The binder covered a largely helical face of the flagellar protein FlgN from a Poribacteria bacterium, where leucines and a glycine lay among glutamines and charged side chains. The binder was a 119-residue nanobody (VHH), numbered here sequentially along its chain, not by an antibody scheme. All structures and outcomes below were computed, and binding was never measured.

Target sequence, possibly a single domain of the protein: MEKDLNLLRNLIEVAHQQTGLMLQAVEAEETKTLLRLLKGREAILSRIAKLMREIDEIPADILNRLRVIAKLNQTLLRGIGLKRREIAEIMAKNDIAGKMASKYKGEKGETFPMFIDISVG

Starting nanobody: QVKLQESGGGLVQPGGSLRLSCASSVPLNSNISMGWYRQAPGKQRELVAGIAGPDITYYADSVKGRFTISRDDAKNTVFLQMNSLTTEDTAVYYCNAIKIYLSGYSSYWGQGTQVTVSS

Predicted starting complex, target first:
């Protein structure tokens, strides 16, 4: 149990630091970089989720850090969504969007939230 | 709130090296991610390298193997060691800090330092 808590703290620290780098990519408006970093963080978040299922009581400091990461995930998703919206606007000027637009109902956000959705409270 | 002071830019010949420094007015801890960006004339600003912890780093493909980012948390300073410079590396280099709070984050920028690679 104490070994599991120490590992959990280390994994949360890594995920938190990875989130900081992802925010750098959002600030740079580099969507490819952001998606690459997101993939790396998914591996860490999966390990966190697995470990948390084996721990009876999660310390409040860990839960608070997870809440910050989860909240920042909405900011990251907006950054990705804004870039895609800009692409759609360019396509509309070239008369492309009118023929493609009706098929985009919400499926893209579904992939990211599943990996960041850590039940913290 | 976070003030960043860059130094170390200048003129260098191709194949040469430079080391950029960025001093932060606040402690560098796990809530601070630092980045080096560059913007050449006529080009978009790009993230060159980032560091959020001692082992949590990012490098753009164009600089991988030539540039090294590091941080000295005791001195509140981040460094960019630039080796094997080419004229393609000529740009204004900016330091950026991302500070994470409970409710979001804030972004802070330095003034930039010119790096010129020419024979």
């Amino acid at each position: 149990m104490e070994k599991d808590l120490n590992l959990l703290r280390n994994l949360i620290e890594v995920a938190h630091q990875q989130t900081g780098l992802m925010l750098q990519a959002v600030e740079a408006e580099e969507t490819k970089t952001l998606l690459r970093l997101l993939k790396g963080r998914e591996a860490i978040l999966s390990r966190i989720a697995k470990l948390m299922r084996e721990i009876d009581e999660i310390p409040a400091d860990i839960l608070n850090r997870l809440r910050v990461i989860a909240k920042l995930n909405q900011t990251l998703l907006r950054g990705i969504g804004l870039k895609r919206r800009e692409i759609a606007e360019i396509m509309a000027k070239n008369d492309i969007a009118g023929k493609m637009a009706s098929k985009y109902k919400g499926e893209k956000g579904e992939t990211f939230p599943m990996f960041i959705d850590i039940s913290v409270g | 709130q976070v003030k960043l002071q860059e130094s170390g830019g200048g003129l260098v010949q191709p194949g040469g090296s430079l080391r950029l420094s960025c001093a932060s007015s606040v402690p560098l801890n796990s809530n601070i991610s630092m980045g080096w960006y560059r913007q050449a004339p006529g080009k978009q600003r790009e993230l060159v390298a980032g560091i959020a912890g001692p082992d949590i780093t990012y490098y753009a493909d164009s600089v991988k193997g030539r540039f090294t980012i590091s941080r000295d948390d005791a001195k509140n300073t981040v460094f960019l060691q630039m080796n094997s410079l080419t004229t393609e590396d000529t740009a204004v280099y900016y330091c950026n800090a991302i500070k994470i709070y409970l409710s979001g984050y804030s972004s802070y920028w330095g003034q930039g330092t010119q790096v010129t690679v020419s024979s």

In the starting model, CDR1 lay against target H16, G20 and Q24, and CDR2 against target Q17, Q18, L21 and T33. CDR3 reached target H16, L23, Q24, E27, L72 and T75, while framework residues met target Q24, E27, A28, E30 and R36. Every change was made in the nanobody, and each design was compared with its parent, the best design up to that point.

Design 1 carried I51P in CDR2, where the isoleucine had only grazed target L21. It was predicted to come out far behind the parent, and no reliable binding pose was found. Proline lacks a backbone NH and restricts the chain's geometry, so it may have distorted the strand leading into the CDR2 loop.

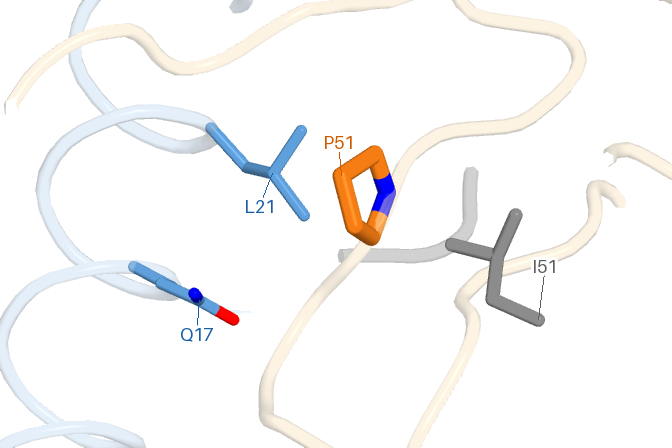
I51P near target Q17 and L21, with the old side chain in gray, the new one in orange and target residues in blue. These views use one predicted model apiece and draw its polar contacts as dashes; the discussion ignores those that don't recur across predictions.

Design 2 combined Y58L+S103A. In CDR2, Y58 had rested on target T33 and hydrogen-bonded to it, while S103 in CDR3 had brushed target K71. The modelled hold on the target was neither tighter nor looser. L58 lay against target L21 and T33, A103 skimmed target K71 and T75, and the backbone of binder L47 lost its hydrogen bond to target E30. The added nonpolar contact may have offset the lost polar ones.

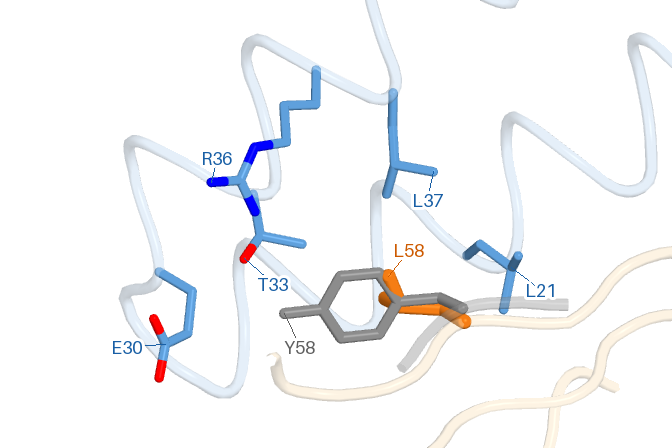
Y58L with target L21, E30, T33, R36 and L37.

Design 3, A52S+Y58Q, altered the same tyrosine over target T33 and a CDR2 alanine that sat against target Q17 and L21. Predicted binding held steady. S52 kept the alanine's contacts and hydrogen-bonded to the backbone of target Q17, while Q58 leaned on target T33 and R36. Binder L47 again lost its bond to target E30, and binder E46 approached that like-charged residue, so gains and losses plausibly cancelled.

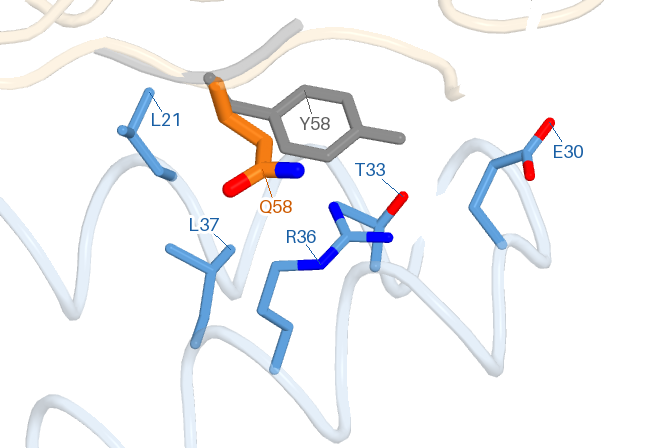
Y58Q with target L21, E30, T33, R36 and L37.

Design 4 introduced G53Q at a CDR2 glycine in faint contact with target Q17. The prediction placed it far behind the parent, with no dependable pose. The loop may have needed backbone angles that glycine adopts most easily, or there may have been little room for a side chain.

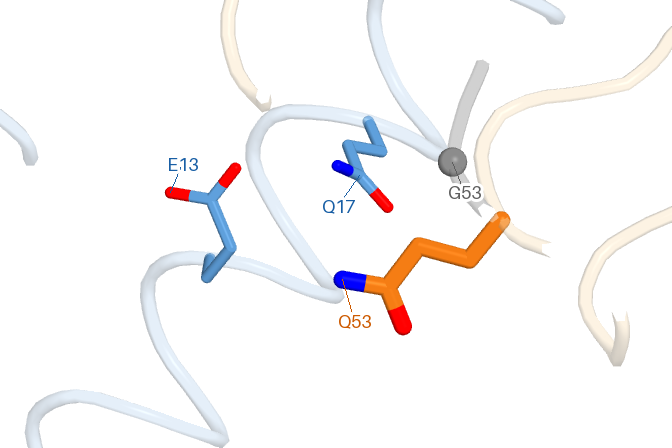
G53Q beside target E13 and Q17.

Design 5 made the change G104D in CDR3, where the glycine had just reached target L72. Its computed grip was about the same as the parent's. D104 made only glancing contact with target L72 and T75, and elsewhere like charges drew together, binder E46 with target E30 and binder K64 with target R36. The aspartate probably stayed exposed enough to avoid the cost of burying a charge.

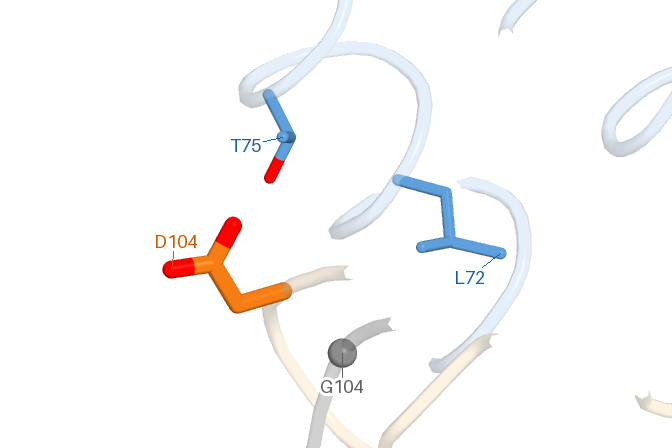
G104D near target L72 and T75.

Design 6 carried S33Y in CDR1. The serine had nestled against target G20, hydrogen-bonding to that residue's backbone and, through its own backbone, to target Q24. Predicted binding deteriorated sharply, and the complex could not be modelled with confidence. A glycine in a helix lets a partner approach closely, and an aromatic ring was probably too large for so close a fit.

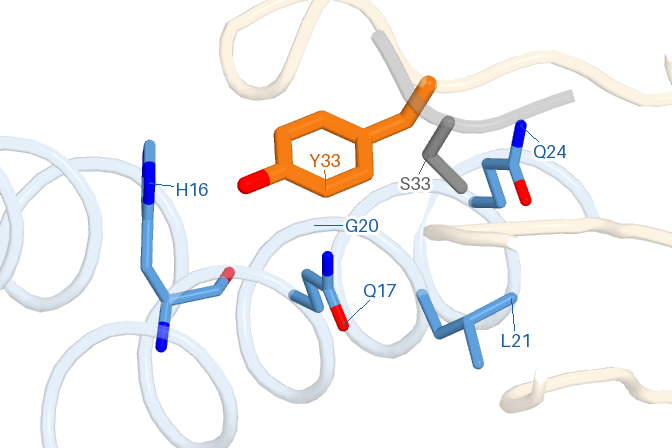
S33Y facing target H16, Q17, G20, L21 and Q24.

Design 7 paired S30N+I98R. The backbone of S30 in CDR1 had hydrogen-bonded to target H16, and I98 in CDR3 had covered target L23, Q24 and E27. The pair was expected to finish far behind the parent and yielded no reliable pose. A long, charged side chain over target L23 was a plausible cause, despite the nearby glutamate, but the changes were not tested apart.

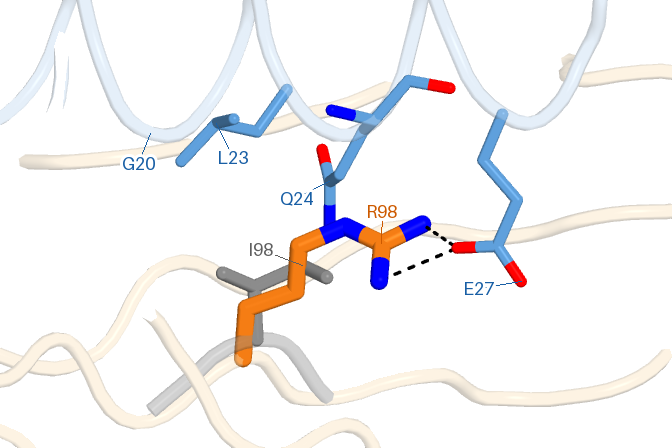
I98R with target G20, L23, Q24 and E27.

Design 8, Y105R, replaced a CDR3 ring that lay on target L23 and T75. The modelled hold was much looser, and no convincing arrangement of the chains emerged. Arginine might in principle have paired with target E27, but the result suggested that this site depended on a broad, mostly nonpolar surface covering the leucine.

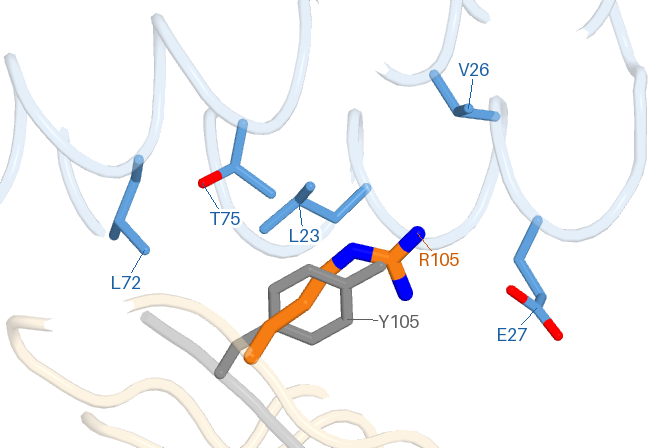
Y105R with target L23, V26, E27, L72 and T75.

Design 9 carried Y58N alone, removing the ring and hydroxyl that had engaged target T33. Predicted binding improved, and this design became the parent. N58 left target T33 and hydrogen-bonded to target R36. The backbone bond to target Q24 shifted from binder S33 to M34, and binder L47 gained contact with target A28 while losing its bond to target E30. The short amide may have been well placed to accept a hydrogen bond from the arginine, which neither leucine nor the longer glutamine had done in the earlier paired changes.

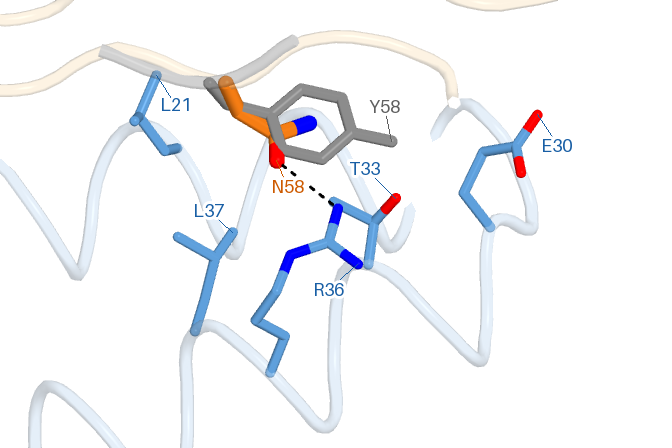
Y58N with target L21, E30, T33, R36 and L37.

Design 10 trimmed a carbon from CDR3 with I98V, where the isoleucine now rested on target L23 and Q24. It was predicted to come out behind the parent. V98 touched the same residues, but binder S107 lost its hydrogen bond to target E27. Valine probably filled the space less completely, which may have unsettled the neighboring part of the loop.

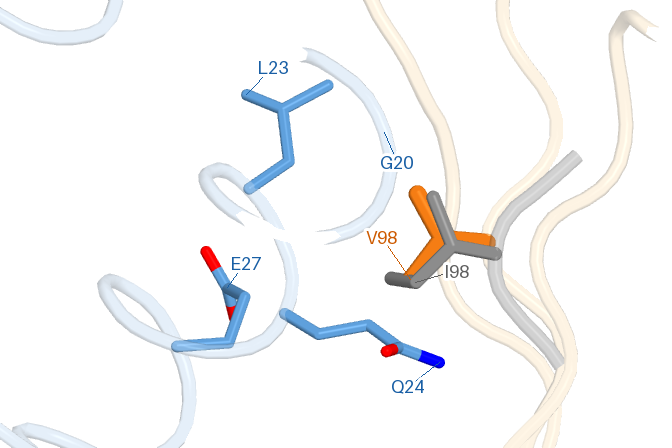
I98V with target G20, L23, Q24 and E27.

Design 11 introduced M34Q in CDR1, at a residue that bonded to target Q24 through its backbone. The computed grip was far looser. Q34 retained that bond, although binder A52 lost a backbone hydrogen bond to target Q17. The contacts explained little of so large an effect. This side chain usually points into the nanobody core, where a polar amide could have disturbed the support for the loops.

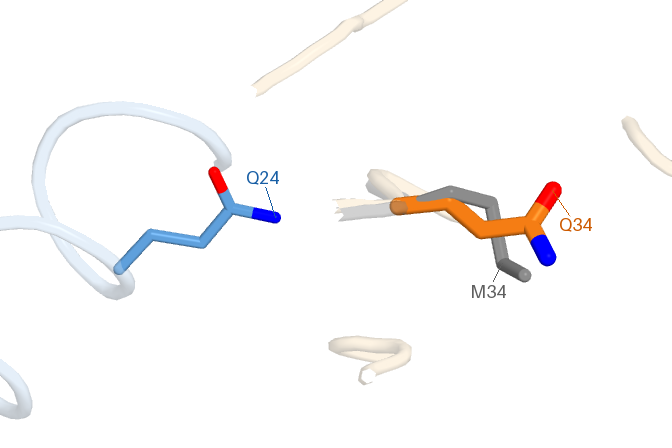
M34Q beside target Q24.

Design 12 combined I56M+L102D. I56 in CDR2 had lain across target Q17, Q18 and L21, and L102 in CDR3 had grazed target V68 and K71. Predicted binding improved, and both changes passed into the new parent. Each new residue kept its predecessor's partners. Binder K64 no longer sat close to target R36, while hydrogen bonds from binder S30 to target E13 and binder A52 to target Q17 were lost. Flexible methionine may have fitted the helix better, or aspartate may have suited the nearby lysine, but neither could be credited alone.

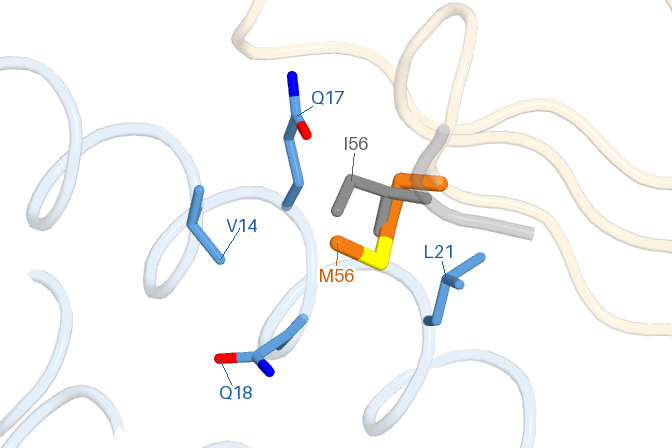
I56M with target V14, Q17, Q18 and L21.

Design 13 carried N31H+A52T. N31 in CDR1 had hydrogen-bonded to target H16, and A52 had sat against target Q17 and L21. The model put it far behind the parent. H31 rested on target H16 and bonded to target R65 instead, while T52 kept target Q17 but lost target L21. Binder L47 also lost target A28, and binder S107 its bond to target E27. These scattered losses suggested that one or both larger side chains had displaced the nanobody.

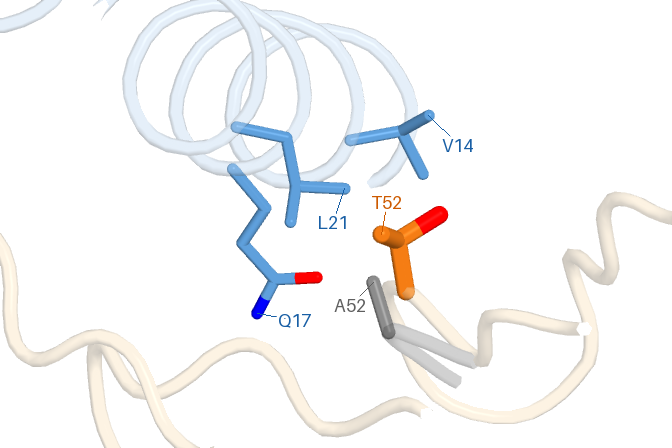
A52T with target V14, Q17 and L21, the old binder superimposed on the new pose.

Design 14, G53V, returned to the glycine at the edge of target Q17. The predicted hold was much looser. V53 pressed on target Q17, binder M56 reached target V14 and binder S30 regained its bond to target E13, though binder E46 moved near the like charge of target E30. The added contacts did not account for the decline. As with glutamine, a side chain here may have strained or crowded the loop.

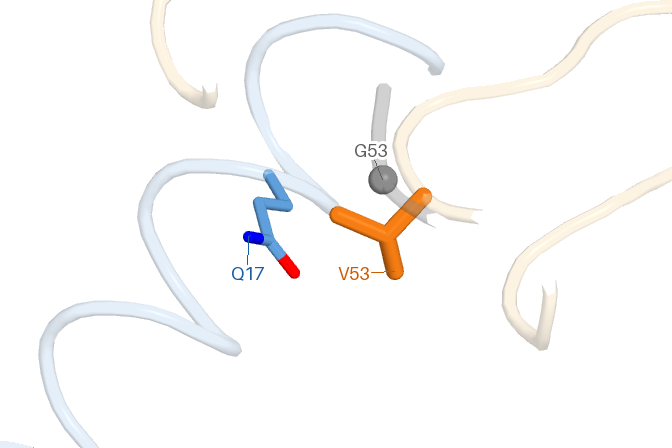
G53V beside target Q17.

Design 15 placed S103R at a CDR3 position that had no persistent contact with the target in the parent. Computed binding was essentially unchanged, and the change was not kept. R103 found no lasting partner either, so it probably faced solvent, where size and charge mattered little.

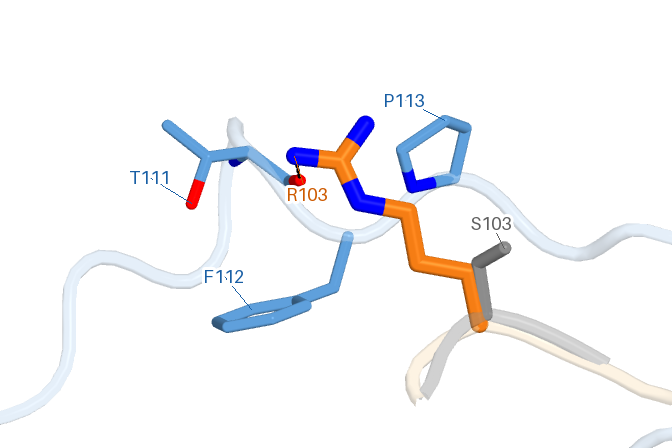
S103R with target T111, F112 and P113, the old binder superimposed on the new pose.

Design 16 paired G53D+I100V. Besides the glycine near target Q17, it altered a CDR3 isoleucine set against target H16, L23 and L72. It was expected to fall far behind the parent, and no trustworthy pose was obtained. The earlier results at position 53 made the aspartate a likely cause, although reduced packing by the smaller valine could also have contributed.

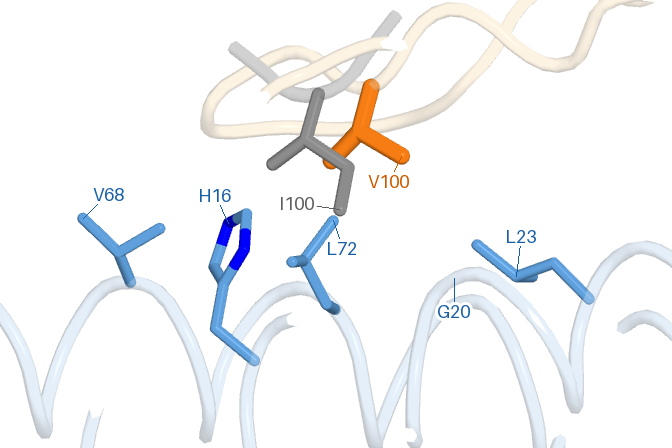
I100V with target H16, G20, L23, V68 and L72.

Design 17 combined G35Y+S103R, changing a CDR1 glycine that skimmed target Q24 together with the CDR3 serine that lacked a partner. The modelled hold was far looser, with no well-defined complex. Because S103R alone had been neutral in the same parent, the tyrosine was probably responsible. Its ring may have occupied the space needed by target Q24.

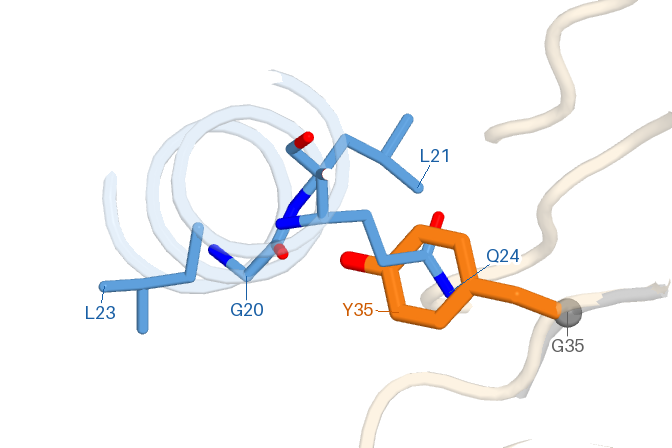
G35Y with target G20, L21, L23 and Q24, the variant superimposed on the earlier design's pose.

Design 18 added a methyl group with G50A, at a CDR2 glycine in light contact with target L21 and Q24. Predicted binding stayed about where it was, and the parent was retained. A50 settled against target Q24, and binder S33 formed hydrogen bonds to target G20 and Q24. Binder M34 lost its bond to target Q24, however, and binder Y105 lost both packing and a hydrogen bond at target E27. The methyl seemed to fit, but only by trading some contacts for others.

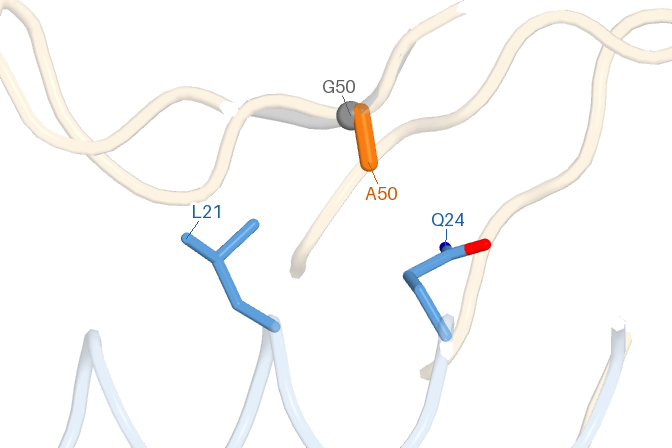
G50A beside target L21 and Q24.

Design 19 carried S33T+M34L in CDR1, where S33 had rested on target G20 and the backbone of M34 had bonded to target Q24. It was predicted to come out ahead of the parent, and both changes were kept. T33 of the binder contacted target L21 as well as G20, and L34 preserved the backbone bond. Threonine may have added useful surface without the bulk of tyrosine, while leucine, unlike glutamine, would have kept the core nonpolar. Their contributions were not separated.

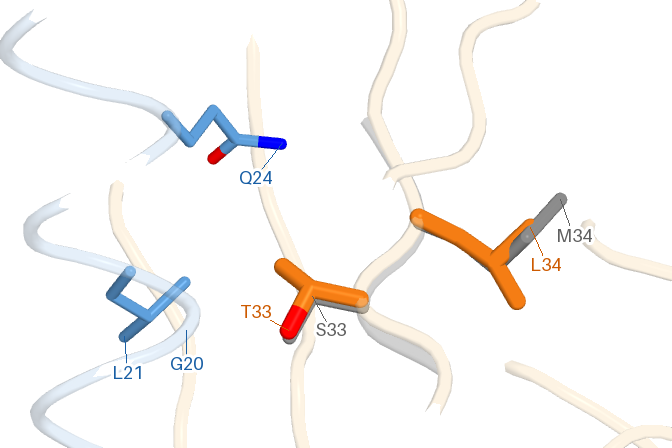
S33T+M34L with target G20, L21 and Q24.

Design 19 was the best overall, differing from the start by S33T+M34L+I56M+Y58N+L102D. It was predicted to bind far better than the starting nanobody, and its interface was modelled with confidence.

Final nanobody: QVKLQESGGGLVQPGGSLRLSCASSVPLNSNITLGWYRQAPGKQRELVAGIAGPDMTNYADSVKGRFTISRDDAKNTVFLQMNSLTTEDTAVYYCNAIKIYDSGYSSYWGQGTQVTVSS

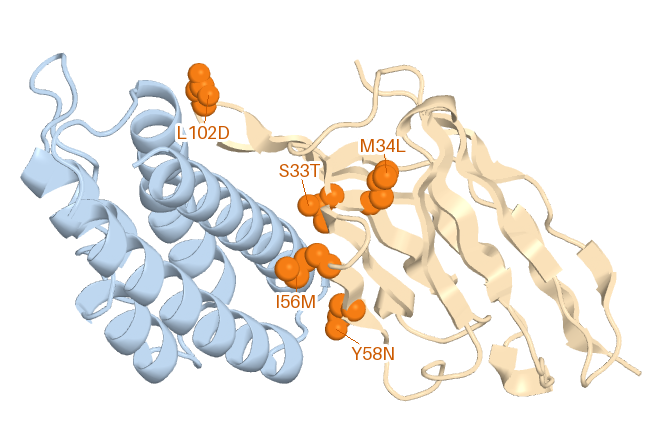
The whole final complex, with the target in pale blue, the binder in pale orange and side chains that differ from the start as orange spheres.

Taken together, the predictions favored small binder residues against the helix bearing target Q17, G20, L21 and Q24: threonine or serine at 33, alanine or serine at 52, glycine or alanine at 50, and glycine at 35 and 53. Around them, they favored nonpolar cover for the target's leucines, with M56 over target L21 and I98, I100 and Y105 around target L23. The favored polar contacts joined binder N31 and the backbone of S30 to target H16, the backbone of a nonpolar residue 34 to target Q24, Y105 and S107 to target E27, and the short amide of N58 to target R36.

Binder positions 102 to 104 were peripheral and tolerated charge. The predictions argued against aromatic bulk at 33 or 35, a side chain at 53, proline at 51, a polar residue at 34, and shrinking I98 or putting arginine in place of the side chains that covered target L23.